Student: An arginine stands out beside the largely hydrophobic helical face of this target, a C4-dicarboxylate ABC transporter from a Cytophagales bacterium.

Target sequence, possibly a single domain: MPKILLYFSALMSLLYLYFGVYITLSSEVQKVIHFPYNIFVGLLLVGYGGFRVYRFYQLLVKNKND

Starting minibinder: SLRERLRRIVRRIRGHPAPSPIHDTLAVMARPAEAVLEELEEQGLPEEEEEAMIREVIRQLIDNIVPALILAPDDPELREMLAELQAML

Folding the sequences together gives this model.
């Protein structure tokens, strides 16, 4: 697997985390998703994005050790 | 070809004129996606492996469009992009 695909996957996971943080904290998002639901949605996205980052980190470590 | 179809979608995302935080964030992923496509083309991998890697790129783009649709569920460009990416899988 080329390293650029792994870096791309990591970047996409970081952008997903950014979306989650933006949804949680942005006052402009509250116009679309009313408080407190925006916080619940944002935290779910952050949790999922964080899980994805952890999974890709494990894959990177495994590739280096093999 | 799958590579050329994805390249067109990614170029469409990059060229979007709308000044929106959602579209700006999606545009951030367009440049790395083009870089991946260029690298895969240079490597000259067997078509089977290349298609598998391109499908992984498509899946990750879809995953990042989902939160954008949560923010803007009626955005016709986001819906069109999602539909095109899903059809390519």
């Amino acid at each position: 697997m080329p390293k650029i695909l792994l870096y791309f996957s990591a970047l996409m996971s970081l952008l997903y985390l950014y979306f989650g943080v933006y949804i949680t904290l942005s006052s402009e998002v509250q116009k679309v998703i009313h408080f407190p639901y925006n916080i619940f949605v944002g935290l779910l996205l952050v949790g999922y994005g964080g899980f994805r980052v952890y999974r890709f980190y494990q894959l990177l470590v495994k590739n280096k050790n093999d | 070809s799958l590579r050329e179809r994805l390249r067109r979608i990614v170029r469409r995302i990059r060229g979007h004129p709308a000044p929106s935080p959602i579209h700006d964030t999606l545009a951030v992923m367009a440049r790395p996606a083009e870089a991946v496509l260029e690298e895969l083309e240079e490597q000259g991998l067997p078509e089977e492996e290349e298609e598998a890697m391109i499908r992984e790129v498509i899946r990750q783009l879809i995953d990042n469009i989902v939160p954008a649709l949560i923010l803007a569920p009626d955005d016709p460009e986001l819906r069109e992009m999602l539909a095109e990416l899903q059809a390519m899988l």

How are mutations in the binder judged?

Tutor: Structures and outcomes alike come from computed models of the interface, with nothing measured in a lab. Each variant is compared with the parent, the best design so far. Mutated residues are always the binder's, and the residues they touch are the target's.

Student: Take glycine in place of Pro32, glutamate in place of Asp63 and isoleucine in place of Met81. Pro32 rests on Phe8 and Leu11, Asp63 forms a salt bridge with that arginine, Arg52, and Met81 has no steady partner.

Tutor: Predicted affinity rises, and this becomes the parent. Glu63 keeps the salt bridge and adds packing and a hydrogen bond with Tyr48, while Gly32 only grazes its partners. Glutamate's extra carbon probably supplies useful reach, though its effect isn't isolated.

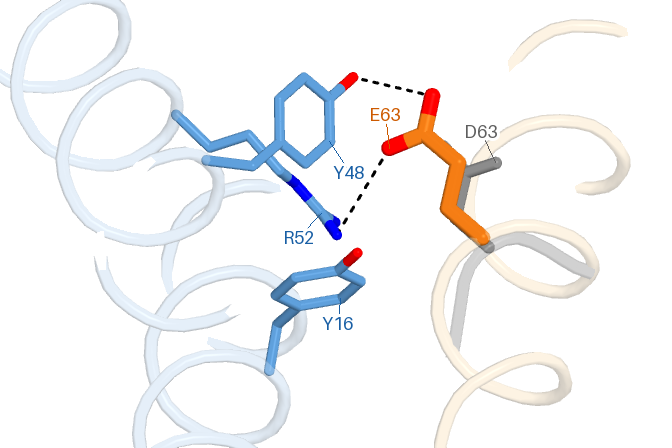
Glutamate in place of Asp63, with the old side chain gray, the new one orange, and target Tyr16, Tyr48 and Arg52 blue. Each close-up shows one of several predicted models, with close polar atoms joined by dashes; the text follows the consensus of the predictions, so the two can differ.

Student: What about isoleucine in place of Val28, glutamate in place of Arg31 and leucine in place of Ile70? Val28 meets Leu11 and Leu15, Ile70 meets Val41, and Arg31 makes no lasting contact.

Tutor: Predicted affinity is essentially unchanged, so the parent stays. Ile28 covers the same leucines, and Leu70 brushes target Val32, Ile33, Val41 and Leu45. Similar hydrophobic side chains seem interchangeable here.

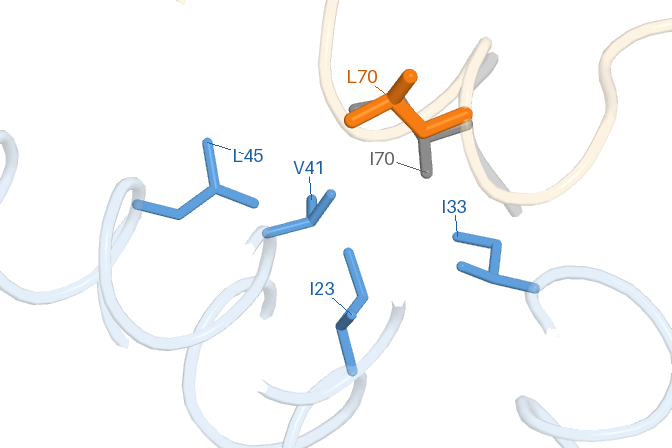
Leucine in place of Ile70, near target Ile23, Ile33, Val41 and Leu45.

Student: Consider aspartate in place of both Glu56 and Glu63, histidine in place of Asn64 and glutamine in place of Ala68, all on helix 3. Glu56 touches Leu5, Glu63 holds Tyr48 and Arg52, and Ala68 touches Phe19. Asn64 lies against Tyr16 and hydrogen-bonds to Arg52 and the Met12 backbone.

Tutor: Together they are predicted to destabilize the complex. Both aspartates hardly reach the target, His64 packs against Met12 and Leu15 without asparagine's hydrogen bonds, and Gln68 stays on Phe19. The lost polar contacts probably outweigh a new bond from binder Gln60 to Arg52.

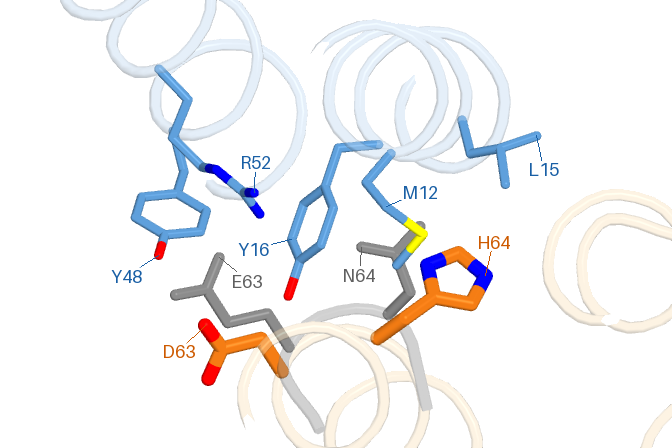
Histidine in place of Asn64 and aspartate in place of Glu63, with target Met12, Leu15, Tyr16, Tyr48 and Arg52.

Student: And valine in place of Thr25, with aspartate in place of Val28? On helix 2, Thr25 contacts Leu15 and Phe19, and Val28 contacts Leu11 and Leu15.

Tutor: Predicted affinity is higher, and both carry forward. Val25 adds Tyr18, while Asp28 keeps only Leu15. Trading threonine's hydroxyl for a methyl plausibly suits this aromatic patch, although either mutation could be responsible.

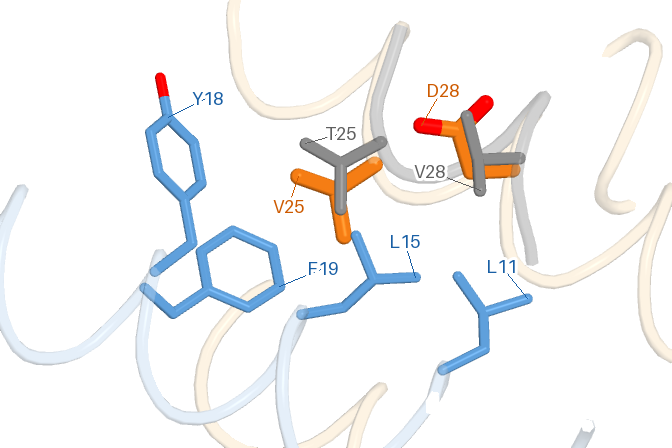
Valine in place of Thr25 and aspartate in place of Val28, with target Leu11, Leu15, Tyr18 and Phe19.

Student: Suppose we have lysine in place of Met53, glutamine in place of Glu63 and glycine in place of Asn64. Met53 covers Pro2 and Leu5, Glu63 bonds to Tyr48 and Arg52, and Asn64 to Met12 and Arg52.

Tutor: Predicted affinity falls sharply. Lys53 retains only Leu5, Gln63 hydrogen-bonds to both partners but cannot form a salt bridge, and Gly64 makes just faint contact. Losing both the charge and the asparagine amide likely weakens the hold around Arg52.

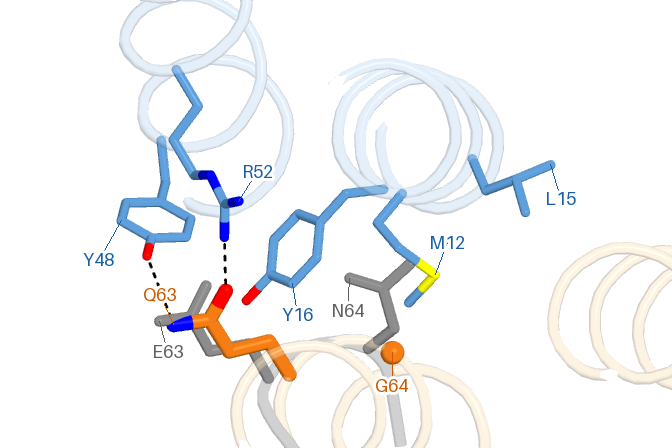
Glutamine in place of Glu63 and glycine in place of Asn64, with target Met12, Tyr16, Tyr48 and Arg52.

Student: What does proline in place of Val57 do? That valine, in helix 3, leans on Phe8.

Tutor: It is predicted to stabilize the complex, and it joins the parent. Pro57 reaches Leu5 as well as Phe8, and binder Val36 shifts from Ile4 to Leu5. Proline often disrupts helices, but here it earns the credit alone, perhaps because its compact ring fits against both target residues.

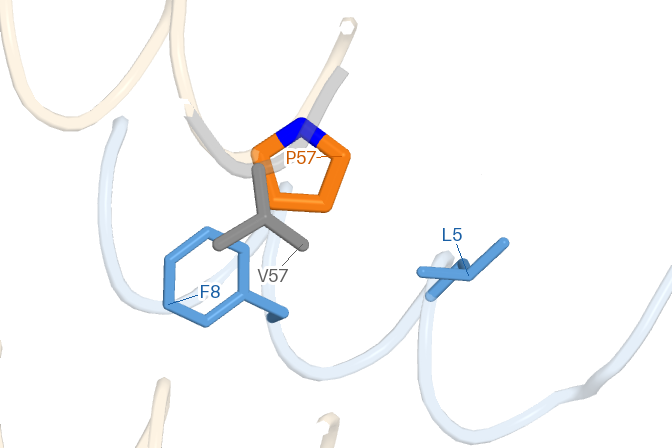
Proline in place of Val57, beside target Leu5 and Phe8.

Student: How about aspartate in place of Gln60 and tryptophan in place of Leu71? Gln60 lies against Phe8 and Met12 and hydrogen-bonds to Ser9. Leu71 nestles among target Phe19, Tyr22, Ile23 and Val29.

Tutor: Predicted affinity is much lower. Asp60 keeps those contacts and gains a salt bridge to Arg52, but binder Asn64 loses its bond to that arginine. Trp71 meets target Tyr22, Glu28 and Val29, leaving Phe19 and Ile23. The indole may be too bulky, and Asp60 may compete with Asn64.

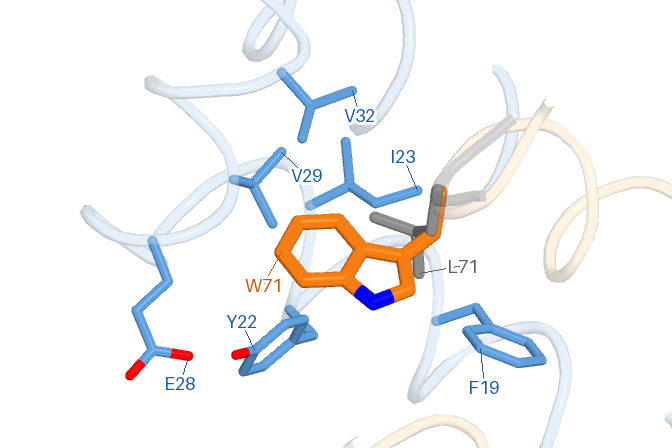
Tryptophan in place of Leu71, among target Phe19, Tyr22, Ile23, Glu28 and Val29.

Student: Take isoleucine in place of Asp28, histidine in place of Glu39, leucine in place of Ile70 and glutamine in place of Leu89. The first three touch Leu15, Ile4 and Val41 respectively, while Leu89 has no regular partner.

Tutor: Predicted affinity rises, and all four are kept. Ile28 spans Leu11 and Leu15, His39 stays on Ile4, Leu70 makes only glancing contacts, and binder Pro73 picks up target Val32. Removing a charge beside the leucines may help, but aspartate arrived in an improved variant too, so the cause is unclear.

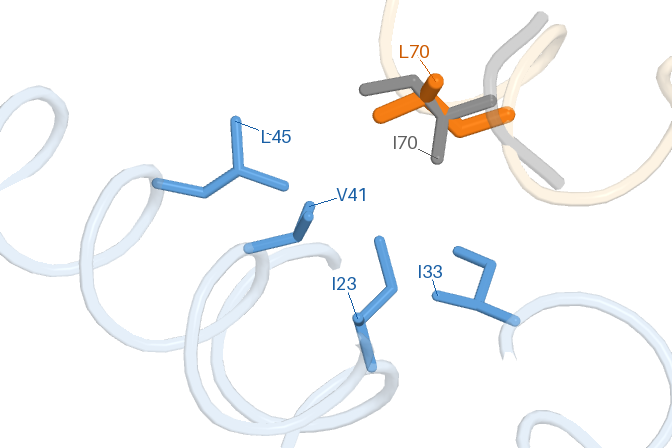
Leucine in place of Ile70, with target Ile23, Ile33, Val41 and Leu45.

Student: What of tryptophan in place of Met29, asparagine in place of Gln60, and tyrosine in place of both Leu70 and Pro73? Met29 covers Met12 and Leu15, and Gln60 engages Ser9 and Met12. Leu70 skims target Val32, Ile33 and Val41, and Pro73, in a loop, sits on Val32.

Tutor: This set is predicted to destabilize the complex greatly. No reliable binding arrangement emerges, so new contacts can't be read. Three large aromatics may crowd the interface.

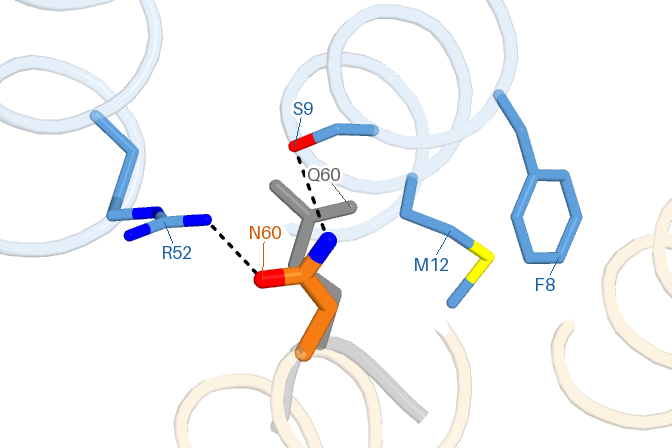
Asparagine in place of Gln60, with target Phe8, Ser9, Met12 and Arg52.

Student: And leucine in place of Gly32, valine in place of Ile54 and histidine in place of Leu82? Gly32 grazes Phe8 and Leu11, and the others lack steady target contacts.

Tutor: Predicted affinity is higher, making this the parent. Leu32 settles against Phe8 and Leu11, plausibly filling space that glycine leaves empty, though the other two mutations could act indirectly. Target Ser9 also switches its hydrogen bond from binder Gln60 to Glu56.

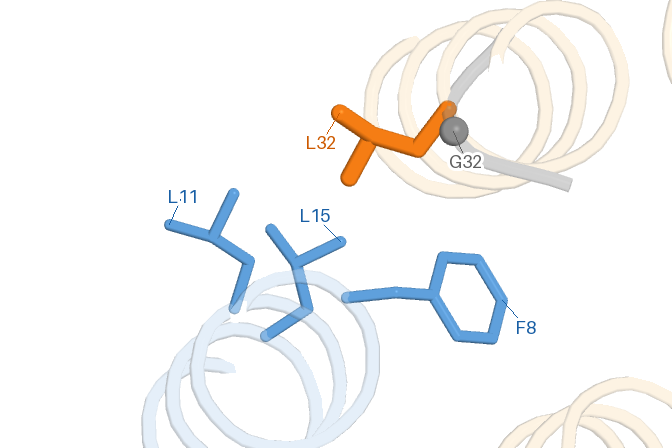
Leucine in place of Gly32, with target Phe8, Leu11 and Leu15.

Student: Consider valine in place of both Ile22 and Met29, and alanine in place of both Pro57 and Leu70. Met29 contacts Met12, and Pro57 contacts Leu5 and Phe8. Ile22 just brushes Phe19, as Leu70 does the patch around Val41.

Tutor: Predicted affinity falls steeply. Val29 still meets Met12, but Val22 loses touch, Ala57 scarcely reaches Phe8, and Ala70 remains marginal. Shrinking four side chains at once probably leaves the interface underpacked.

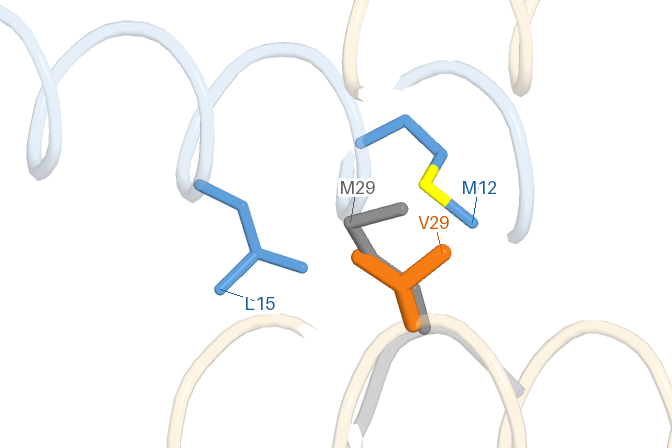
Valine in place of Met29, beside target Met12 and Leu15.

Student: What happens with arginine in place of Ala33, isoleucine in place of Met53 and proline in place of Glu63? Ala33 faces Phe8, Met53 covers Pro2 and Leu5, and Glu63 holds Tyr48 and Arg52.

Tutor: Predicted affinity is far lower, and the binder's placement is uncertain. Proline removes the carboxylate and may distort helix 3 here, while arginine may fit poorly against Phe8.

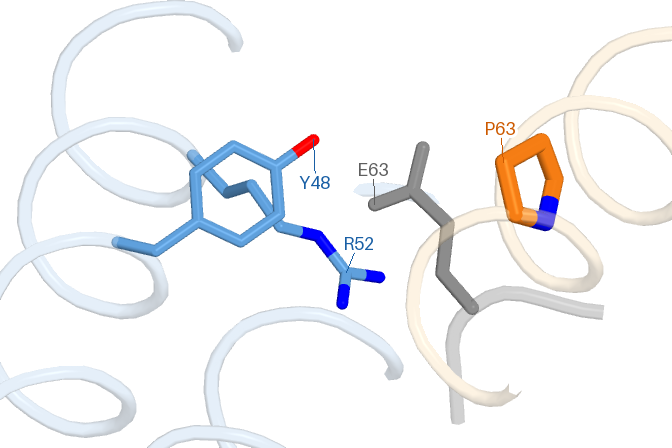
Proline in place of Glu63, overlaid on the parent's pose, with target Tyr48 and Arg52.

Student: Suppose we have leucine in place of Ala33, aspartate in place of Gln60, arginine in place of Glu63 and histidine in place of Leu71. Ala33 touches Phe8, and Leu71 the Phe19 cluster. Gln60 now meets target Phe8, Ser9, Met12 and Phe56 and, like Glu63, bonds to Arg52.

Tutor: These are predicted to destabilize the complex severely, leaving no trustworthy contacts. Arg63 might repel target Arg52, and histidine is a polar substitute in a hydrophobic spot.

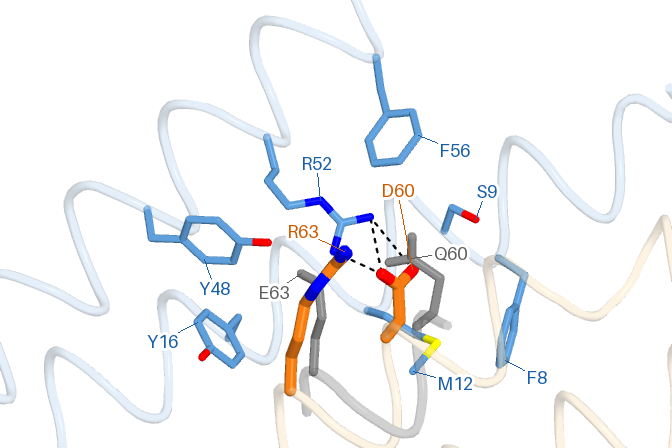
Aspartate in place of Gln60 and arginine in place of Glu63, with target Phe8, Ser9, Met12, Tyr48 and Arg52.

Student: How about glycine in place of Glu56 and serine in place of Glu63? Glu56 touches Met1 and hydrogen-bonds to Ser9, while Glu63 pairs with Tyr48 and Arg52.

Tutor: Predicted affinity falls a long way, with no dependable geometry to inspect. Serine is presumably too short to replace glutamate and lacks its charge, while glycine gives up a side chain and may loosen the helix.

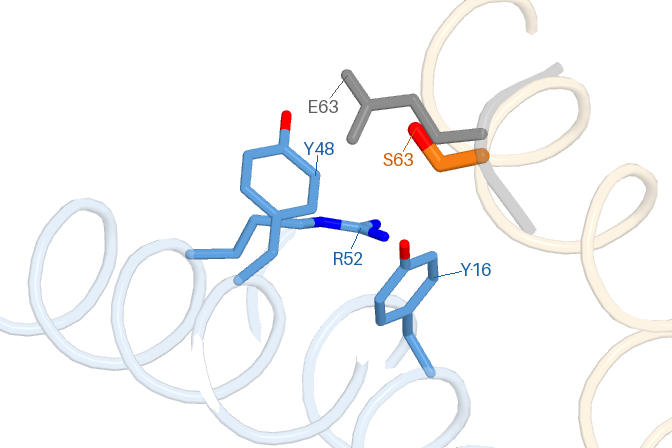
Serine in place of Glu63, overlaid on the parent's pose, with target Tyr16, Tyr48 and Arg52.

Student: Take valine in place of Ile22, and arginine in place of both Met29 and Asn64. Ile22 skims Phe19, Met29 rests on Met12, and Asn64 engages Met12, Tyr16 and Arg52.

Tutor: Predicted affinity is again much lower, and how the chains meet is unresolved. Two long, positive side chains probably suit neither hydrophobic Met12 nor nearby Arg52.

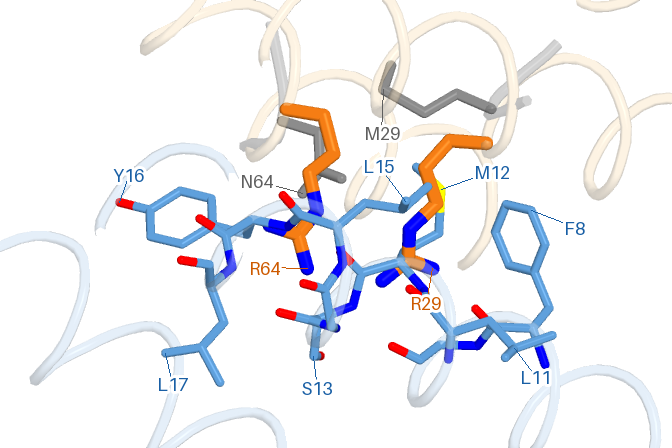
Arginine in place of Asn64 and Met29, overlaid on the parent's pose, with target residues including Met12, Leu15 and Tyr16.

Student: What about isoleucine in place of Pro21, leucine in place of Ile22 and asparagine in place of Pro57? Pro21 lies against target Tyr18 and Tyr22, Ile22 brushes Phe19, and Pro57 meets Leu5 and Phe8.

Tutor: The variant is predicted to destabilize the complex strongly. Its contacts are too uncertain to explain why, though both proline rings may supply packing that their replacements cannot.

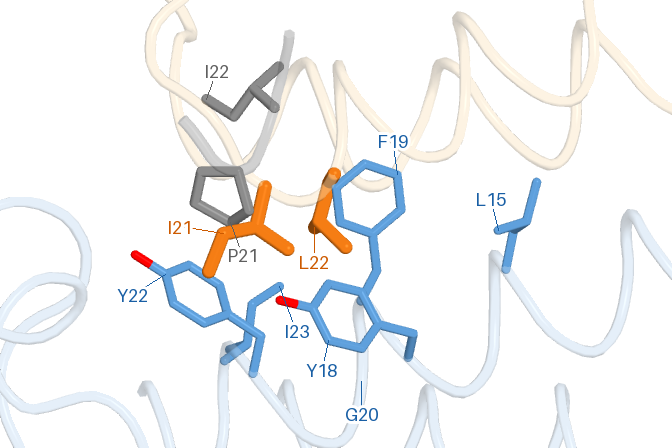
Isoleucine in place of Pro21 and leucine in place of Ile22, overlaid on the parent's pose, with target Tyr18, Phe19 and Tyr22.

Student: Which design comes out best?

Tutor: The variant that introduces Leu32, with a confidently modelled interface and far higher predicted affinity than the start. It carries Val25, Ile28, Leu32, His39, Val54, Pro57, Glu63, Leu70, Ile81, His82 and Gln89.

Its sequence: SLRERLRRIVRRIRGHPAPSPIHDVLAIMARLAEAVLEHLEEQGLPEEEEEAMVREPIRQLIENIVPALLLAPDDPELREIHAELQAMQ

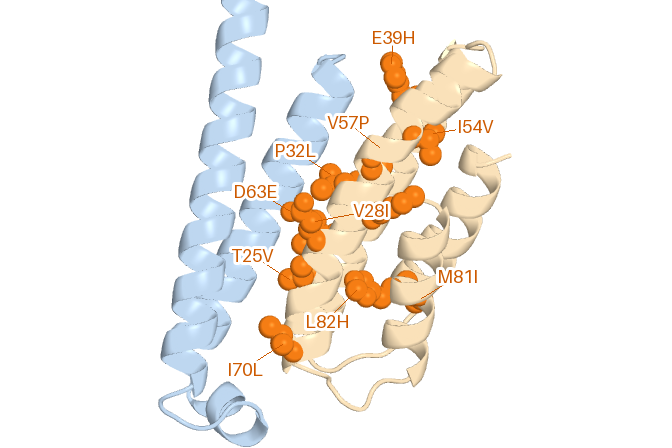
The final complex, with the target pale blue, the binder pale orange, and side chains that differ from the start as orange spheres.

Student: So what does this target want from a binder?

Tutor: The predictions favor hydrophobic packing beside a polar network centered on target Arg52. That network uses binder Glu63, long enough to reach target Tyr48 too, and the amides of binder Gln60 and Asn64. For packing, they favor binder Pro57 and Leu32 around target Phe8, binder Met29 on target Met12, and binder Pro21, Val25 and Leu71 along target Tyr18, Phe19 and Tyr22. Binder position 28 looks tolerant, and 70 takes leucine or isoleucine.

They disfavor variants that shorten, neutralize or reverse the charge of Glu63, replace those amides, shrink several packing residues together, or put arginines or large aromatics against the hydrophobic face. Only Pro57 is tested alone, so the other preferences are inferred from combined mutations.